Interviewer: The target is 5-carboxymethyl-2-hydroxymuconate isomerase from Shewanella: MPHFIVDCSEEILVSHSVETILKYLHQVANNTKLFDESDIKVRINPFKTFLVGNKKQPFIHVFAHIMEGRTDEEKTNLSTLMVKRLSMMFPVVEYISMNIVDFNKTGYVNLVLLHAEAEQKKVITTPVGEKPETVKEGTAAVEATQVEPASTSQGSTKGTA

The starting design is a 63-residue minibinder: LRELRRQFREAARAYRALKIESHRLRKSEAGLSKAETRGYARRLDAMMDQLMDLERRIVAASQ

A model of the two together, with the target as the first chain:
Amino acid sequence: MPHFIVDCSEEILVSHSVETILKYLHQVANNTKLFDESDIKVRINPFKTFLVGNKKQPFIHVFAHIMEGRTDEEKTNLSTLMVKRLSMMFPVVEYISMNIVDFNKTGYVNLVLLHAEAEQKKVITTPVGEKPETVKEGTAAVEATQVEPASTSQGSTKGTA
Amino acid sequence: LRELRRQFREAARAYRALKIESHRLRKSEAGLSKAETRGYARRLDAMMDQLMDLERRIVAASQ
């Protein structure tokens, strides 16, 4: 699930294509063996307008978001390798940095987790032998959506565009 | 391994030299056209591919 998001001054893209930059950041992340390769996500946001130290100086910053559970040493190794790779590719850029933020497992959801949960519910709700009425979603009227359609819900929402 | 390291050093010098030259030309009075800029970027991308392939082989040979 790791995300590597590059914010940069757009001028760095004159010396390397976006594809090459992302390819070799992906390679750094993959070579650490901290992640399943298929889960690694890299992307880049070039900025036309920016200041560094109150001057228009080139910069590169990588925001990394990874699932909790890696050690401080593993994280420091990852960020060190990324910054070294970028400094090699962009030797004239003085401001290169990276931070790493953990996602809590609590509150994180993706489709793999949803599919695993749905599969587990199928096993639980498939009774052997006896069939209580299956949980029918339609037998109870959906009372929460019985709504109070106050007449004010009508869109007198003449928003100014 | 020694030959791979020699090839890496040579490729790295060429890569750095091209970066310096392309940067100098972009900042010169004449500058670079869009086509010239793309041409330098393609050459730098190819040199980076070469360097990373050599680095990978050096790491493998060092294990």
């Amino acid at each position: 699930m790791p995300h590597f998001i590059v914010d940069c001054s757009e001028e760095i893209l004159v010396s390397h294509s976006v594809e090459t930059i992302l390819k070799y950041l992906h390679q750094v992340a993959n070579n650490t063996k901290l992640f399943d390769e298929s889960d690694i996500k890299v992307r880049i946001n070039p900025f036309k307008t920016f200041l560094v130290g109150n001057k228009k100086q080139p910069f590169i910053h990588v925001f990394a978001h990874i699932m909790e559970g890696r050690t401080d040493e593993e994280k420091t190794n990852l960020s060190t390798l990324m910054v070294k790779r970028l400094s090699m590719m962009f030797p004239v850029v003085e401001y290169i940095s990276m931070n790493i933020v953990d996602f809590n497992k609590t509150g994180y959801v993706n489709l793999v987790l949803l599919h695993a949960e749905a599969e587990q519910k199928k096993v639980i709700t498939t009774p052997v032998g006896e069939k209580p009425e299956t949980v029918k979603e339609g037998t109870a009227a959906v009372e929460a959506t019985q709504v109070e359609p106050a007449s004010t819900s009508q869109g007198s929402t003449k928003g100014t565009a | 391994l020694r030959e791979l390291r020699r090839q890496f050093r040579e490729a790295a010098r060429a890569y750095r030299a091209l970066k310096i030259e392309s940067h100098r030309l972009r900042k010169s009075e004449a500058g670079l056209s869009k086509a010239e800029t793309r041409g330098y970027a393609r050459r730098l991308d190819a040199m980076m591919d070469q360097l990373m392939d050599l680095e990978r082989r050096i790491v493998a040979a060092s294990q």

What does the site look like?

Designer: Two binder helices lie against a largely helical surface and its adjoining loops. Binder helix 1 runs past target V14, H16, M88, M89 and P91. Helix 2 brings polar and nonpolar side chains to target S15 through Y24, and to R85, M88 and M89. Structures and binding outcomes alike come from a prediction model, and none is measured. Each step is compared with the parent, the best design up to then.

Interviewer: Could D45G boost the binder's predicted affinity?

Designer: No, it likely reduces binding sharply. Binder D45, on helix 2, hydrogen-bonds to target H16, S17 and T20, including the S17 backbone. With glycine, the model finds no reliable placement for the binder. Removing the side chain presumably removes a polar anchor, so D45 stays.

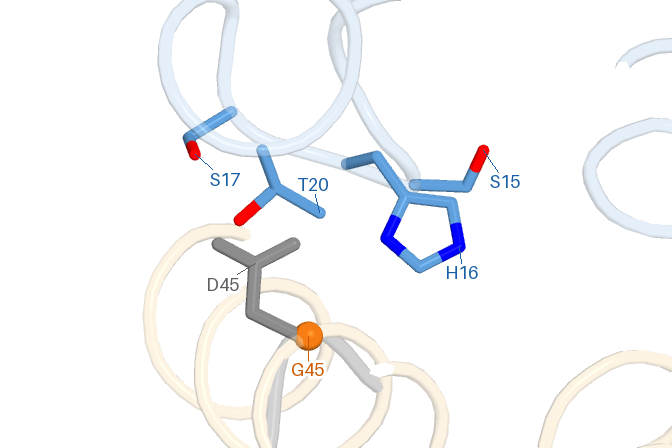
D45G laid onto the parent's pose near target S15, H16, S17 and T20, with the old side chain gray, the new residue orange and target residues blue. Only one of the repeated predictions is pictured each time, with dashes for its possible hydrogen bonds; the text counts only contacts that most of the models share.

Interviewer: Does R26K weaken binding in the model?

Designer: Yes, it is predicted to. Binder R26, on helix 1, rests against target V14, whereas lysine only grazes V14 and S15. The charge is unchanged, so arginine's longer reach may be what matters. Contacts also shift along helix 2, where binder D49 loses target Y24. The parent keeps R26.

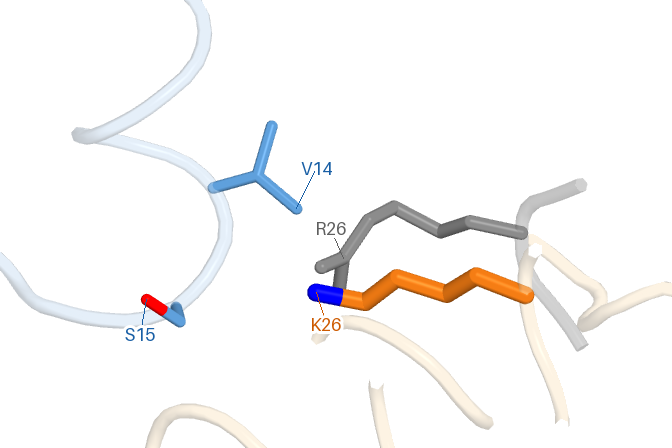
R26K beside target V14 and S15.

Interviewer: Does the M52Y variant outperform the parent in predicted binding?

Designer: No, it is expected to underperform badly. Binder M52, on helix 2, lies against target Y24, R85 and M88. Tyrosine keeps Y24 but trades the other two for K23 and Q27. Binder E55 gains hydrogen bonds to target Y24 and Q27, while binder L51 loses M88 and D49 loses Y24. That rearrangement may be costly, and the change is dropped.

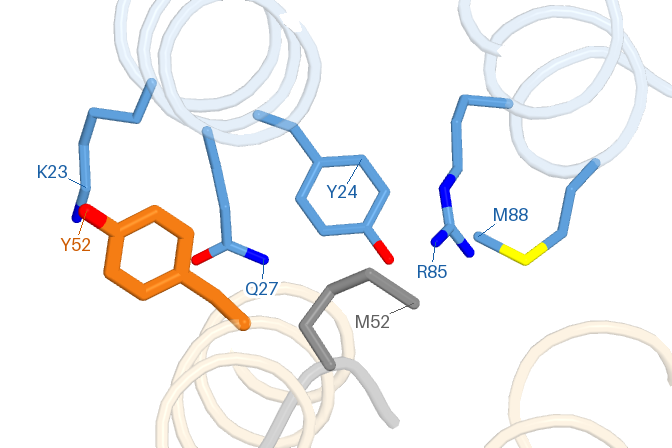
M52Y among target K23, Y24, Q27, R85 and M88.

Interviewer: Rate A41H as positive, negative or null for predicted affinity.

Designer: Strongly negative, most likely. Binder A41, on helix 2, only brushes target V14 and S15, and the histidine variant has no dependable bound arrangement. There may be too little room for a projecting imidazole ring. Alanine stays.

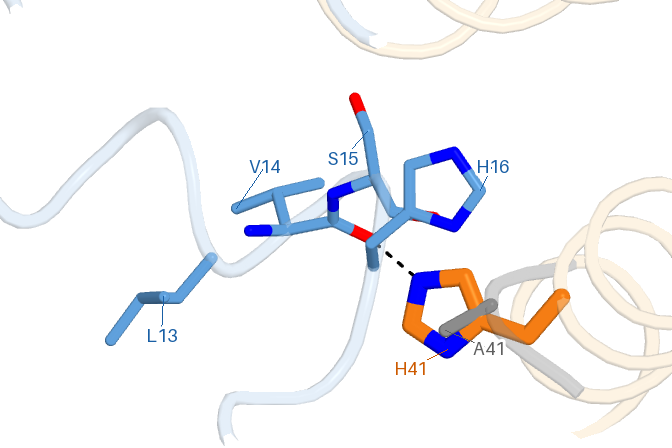
A41H beside target L13, V14, S15 and H16.

Interviewer: Before I put D45Y on the order sheet, is it expected to hurt binding?

Designer: Yes, predicted binding suffers severely, and the model cannot dock the variant convincingly. Tyrosine can hydrogen-bond, but its hydroxyl sits beyond a bulky ring, probably too far out to replace aspartate's bonds to target H16, S17 and T20. The change is discarded.

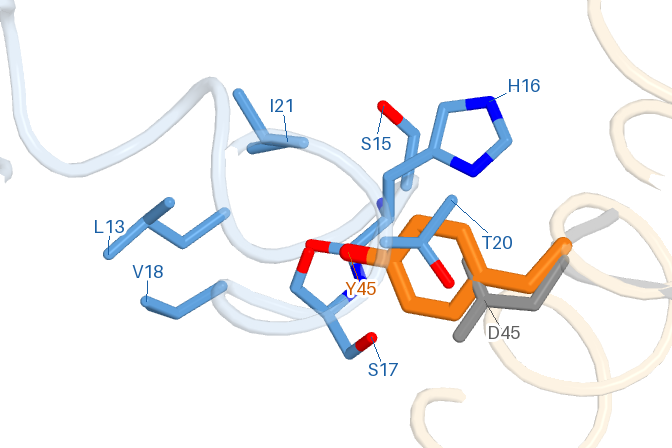
D45Y laid onto the parent's pose near target S15, H16, S17 and T20.

Interviewer: Could M52E raise the computed affinity?

Designer: No, it likely lowers it greatly, and no trustworthy complex emerges. Although target R85 offers a positive charge, methionine also covers Y24 and M88. A carboxylate there would probably give up water without enough in return. M52 remains.

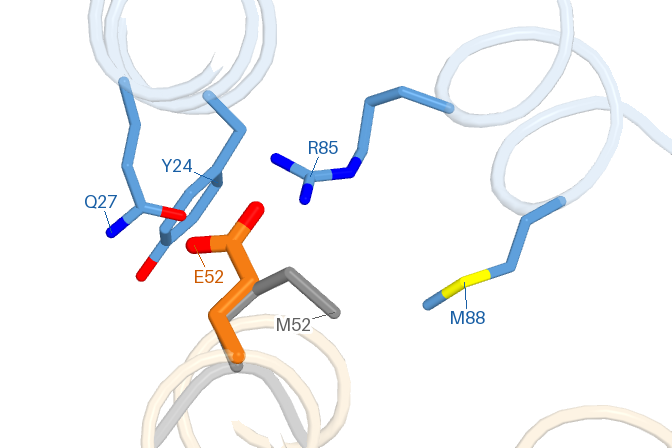
M52E laid onto the parent's pose near target Y24, Q27, R85 and M88.

Interviewer: Does D45M weaken predicted binding?

Designer: Yes, the model expects a large loss and leaves the binder's position uncertain. Methionine is flexible, but its nonpolar side chain is a poor substitute for a carboxylate accepting hydrogen bonds around target S17. The parent is unchanged.

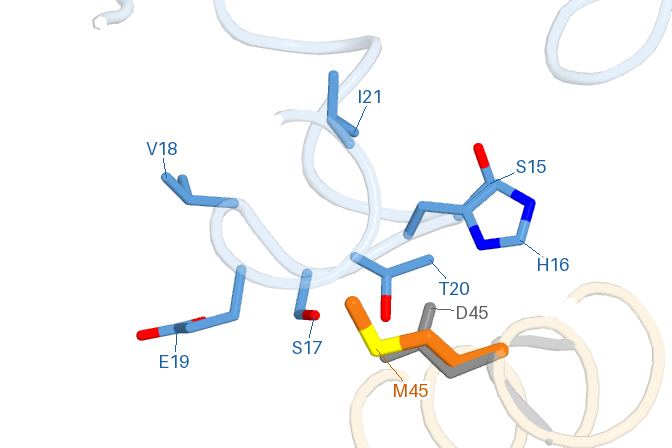
D45M laid onto the parent's pose near target H16, S17, T20 and I21.

Interviewer: Does A41P outperform the parent in the model?

Designer: No, they are predicted to perform alike. Proline makes fuller contact than alanine, touching target V14 and H16. However, binder K19 loses target M89, including the backbone hydrogen bond, and binder M48 loses T20. Proline's compact ring may fit where histidine's does not, but gains and losses seem to cancel. A41 stays.

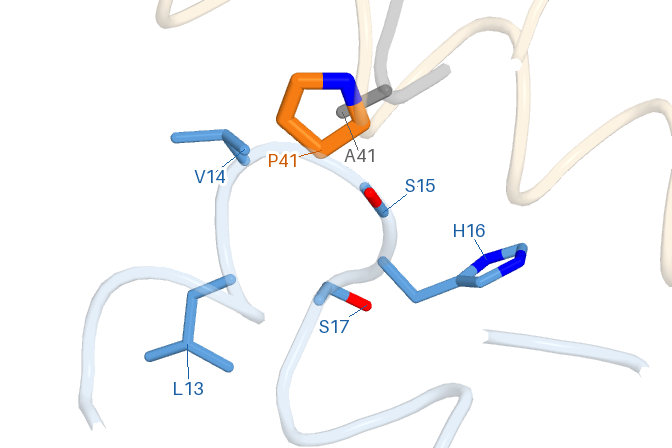
A41P beside target V14, S15, H16 and S17.

Interviewer: How does M52W rate for predicted affinity: positive, negative or null?

Designer: Null, most likely. Tryptophan keeps target Y24 and R85, gives up M88, and extends to Q27, V28 and N31. Meanwhile binder M48 loses target T20 and D49 loses some contact with Y24. Since this larger ring is tolerated, bulk alone cannot explain the tyrosine result. Tryptophan's broad surface may make up for what it displaces, but with no net gain, M52 stays.

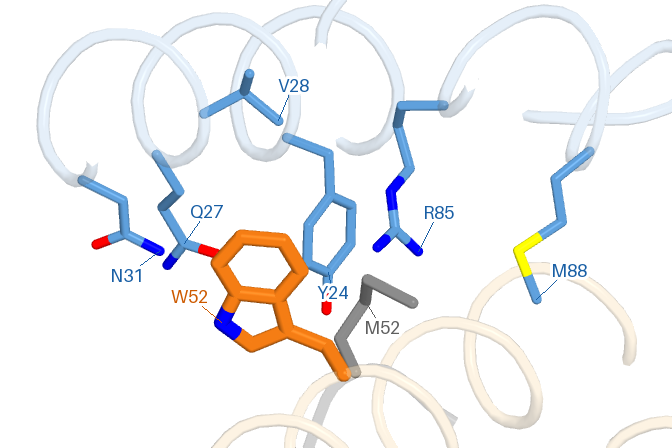
M52W among target Y24, Q27, V28, N31, R85 and M88.

Interviewer: Before I order E55W, does the model say it hurts binding?

Designer: Yes, predicted binding suffers heavily. Binder E55, on helix 2, forms a salt bridge with target R85, and with tryptophan the model settles on no credible complex. Losing the charge pair is a plausible cause, though added bulk could contribute. Glutamate is retained.

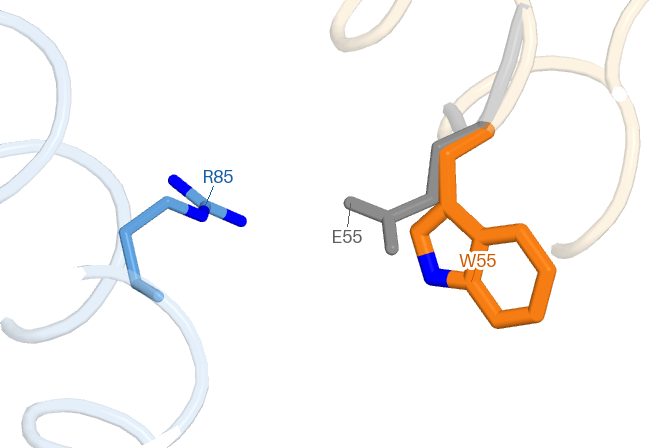
E55W laid onto the parent's pose near target R85.

Interviewer: Could E55Y boost predicted binding?

Designer: No, it likely causes another steep fall, again without a reliable placement. Aromatic rings can stack against arginine, but neither ring appears to replace glutamate's attraction to target R85. E55 stays.

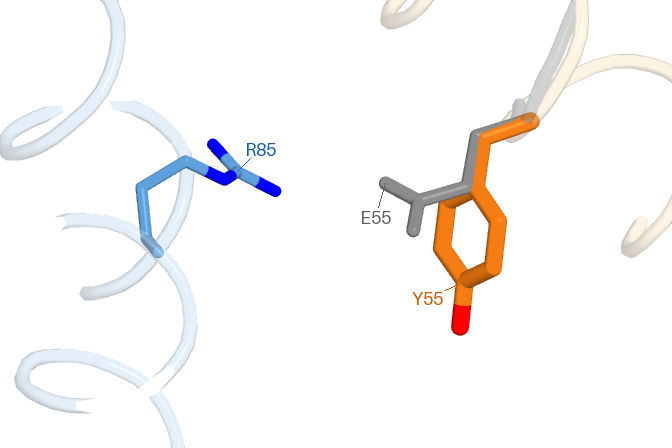
E55Y laid onto the parent's pose near target R85.

Interviewer: Is M48I predicted to weaken binding?

Designer: No, it is predicted to strengthen it. Binder M48, on helix 2, nestles among target H16, T20, Y24, M88 and M89, and isoleucine keeps all but M88. Binder Y15 gains a hydrogen bond to the target M89 backbone, A41 meets S15, and M52 meets K23. In exchange, binder D49 loses target Y24 and K19 loses some contact with M89. The shorter, branched side chain may let the helices seat more snugly. This variant becomes the parent.

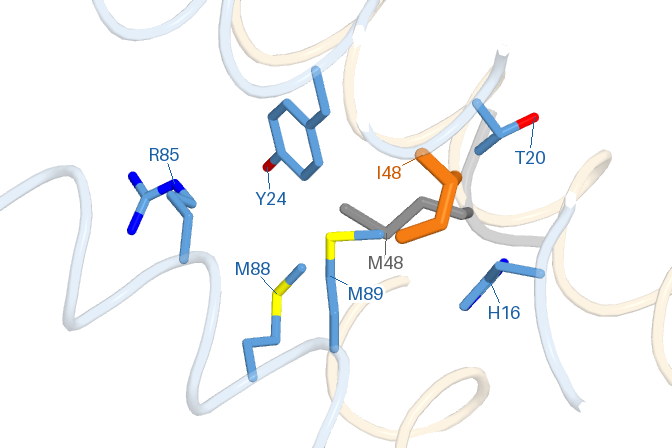
M48I among target H16, T20, Y24, R85, M88 and M89.

Interviewer: Does L51M outperform that parent in computed binding?

Designer: No, the prediction is about even. At this helix 2 position, leucine and methionine both lean on target M88, while binder I48 loses target H16 in the variant. Either nonpolar side chain seems adequate, and L51 is kept.

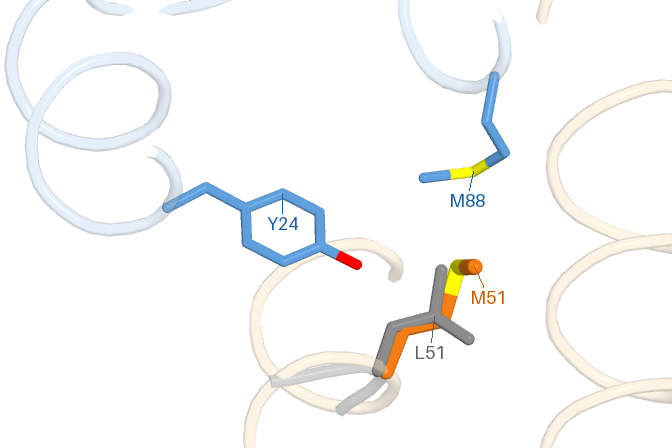
L51M beside target Y24 and M88.

Interviewer: Rate D45E for predicted affinity.

Designer: Very negative, most likely, with no convincing bound structure. Glutamate keeps the charge but adds a methylene, which probably carries the carboxylate past its partners at target H16, S17 and T20. Together with glycine, tyrosine and methionine, this suggests the site needs both aspartate's chemistry and its length. D45 stays.

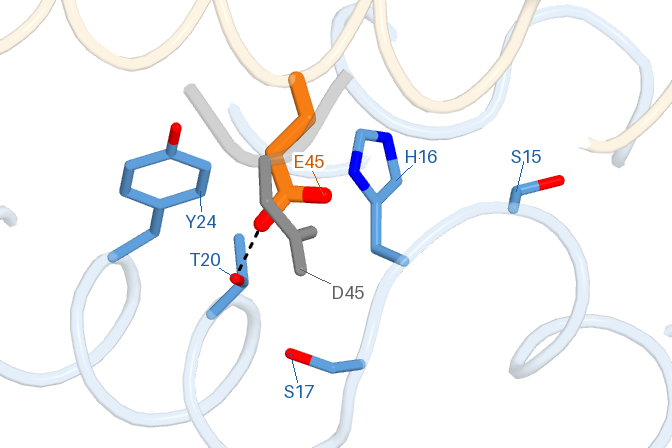
D45E near target S15, H16, S17, T20 and Y24.

Interviewer: Before K19Y goes on the order sheet, is it expected to hurt binding?

Designer: No, the model says it actually helps. In the parent, binder K19, on helix 1, touches target S15 and P91 and hydrogen-bonds to S15 and the M89 backbone. Tyrosine gives up the M89 bond, keeps the rest, and adds F90 and V92. Binder E55 also sits closer against target R85, while A41 loses S15. The ring probably suits this nonpolar loop better than a charged chain does. K19Y joins M48I in the parent.

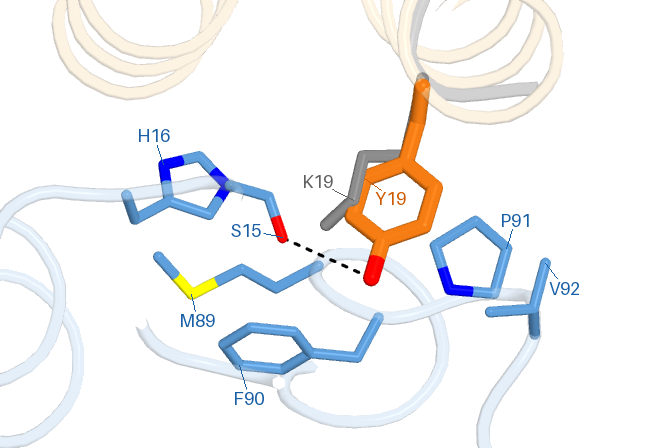
K19Y among target S15, H16, M89, F90, P91 and V92.

Interviewer: Could R56Y boost affinity in the model?

Designer: No, binding likely stays level. Binder R56, on helix 2, lies against target Q27 and hydrogen-bonds to it, whereas tyrosine hardly reaches it. That contact apparently contributes little, and R56 is retained.

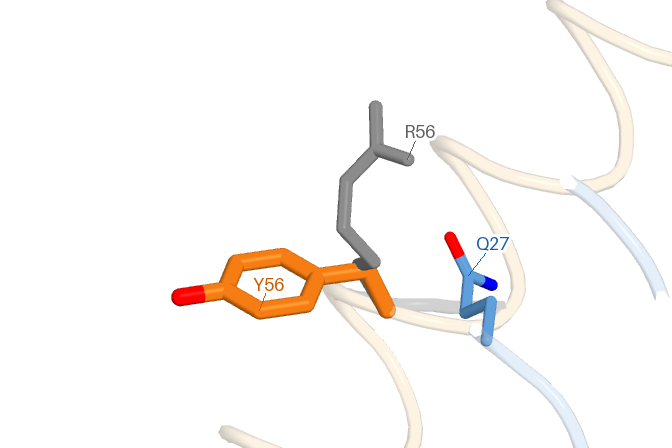
R56Y beside target Q27.

Interviewer: Which design comes out best?

Designer: The one carrying M48I and K19Y. Its interface is confidently modelled, and its predicted binding is far better than the start's. Its sequence is: LRELRRQFREAARAYRALYIESHRLRKSEAGLSKAETRGYARRLDAMIDQLMDLERRIVAASQ

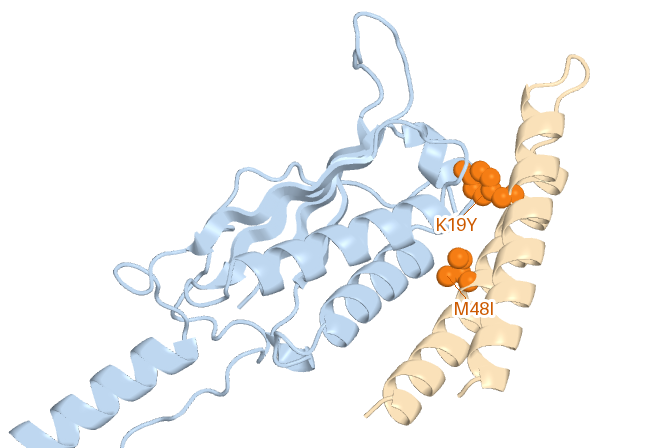
The whole final complex, with the target pale blue, the binder pale orange and the changed side chains I48 and Y19 as orange spheres.

Interviewer: So what does this target want from a binder?

Designer: The predictions favor precise polar anchors around a nonpolar center. They call for aspartate at binder position 45, facing target H16, S17 and T20, and glutamate at 55, paired with R85. Between these, they prefer isoleucine to methionine at 48, against target H16, T20, Y24 and M89. Leucine or methionine serves at 51, and methionine or tryptophan at 52. On helix 1, they favor tyrosine at 19 against the target's F90, P91 and V92 loop, and arginine over lysine at 26 beside V14.

They argue against replacing binder D45, even with glutamate, and against aromatics at 55, histidine at 41, and glutamate or tyrosine at 52. Extra contacts alone, as with proline at 41 or tryptophan at 52, bring no predicted gain when neighboring residues lose theirs.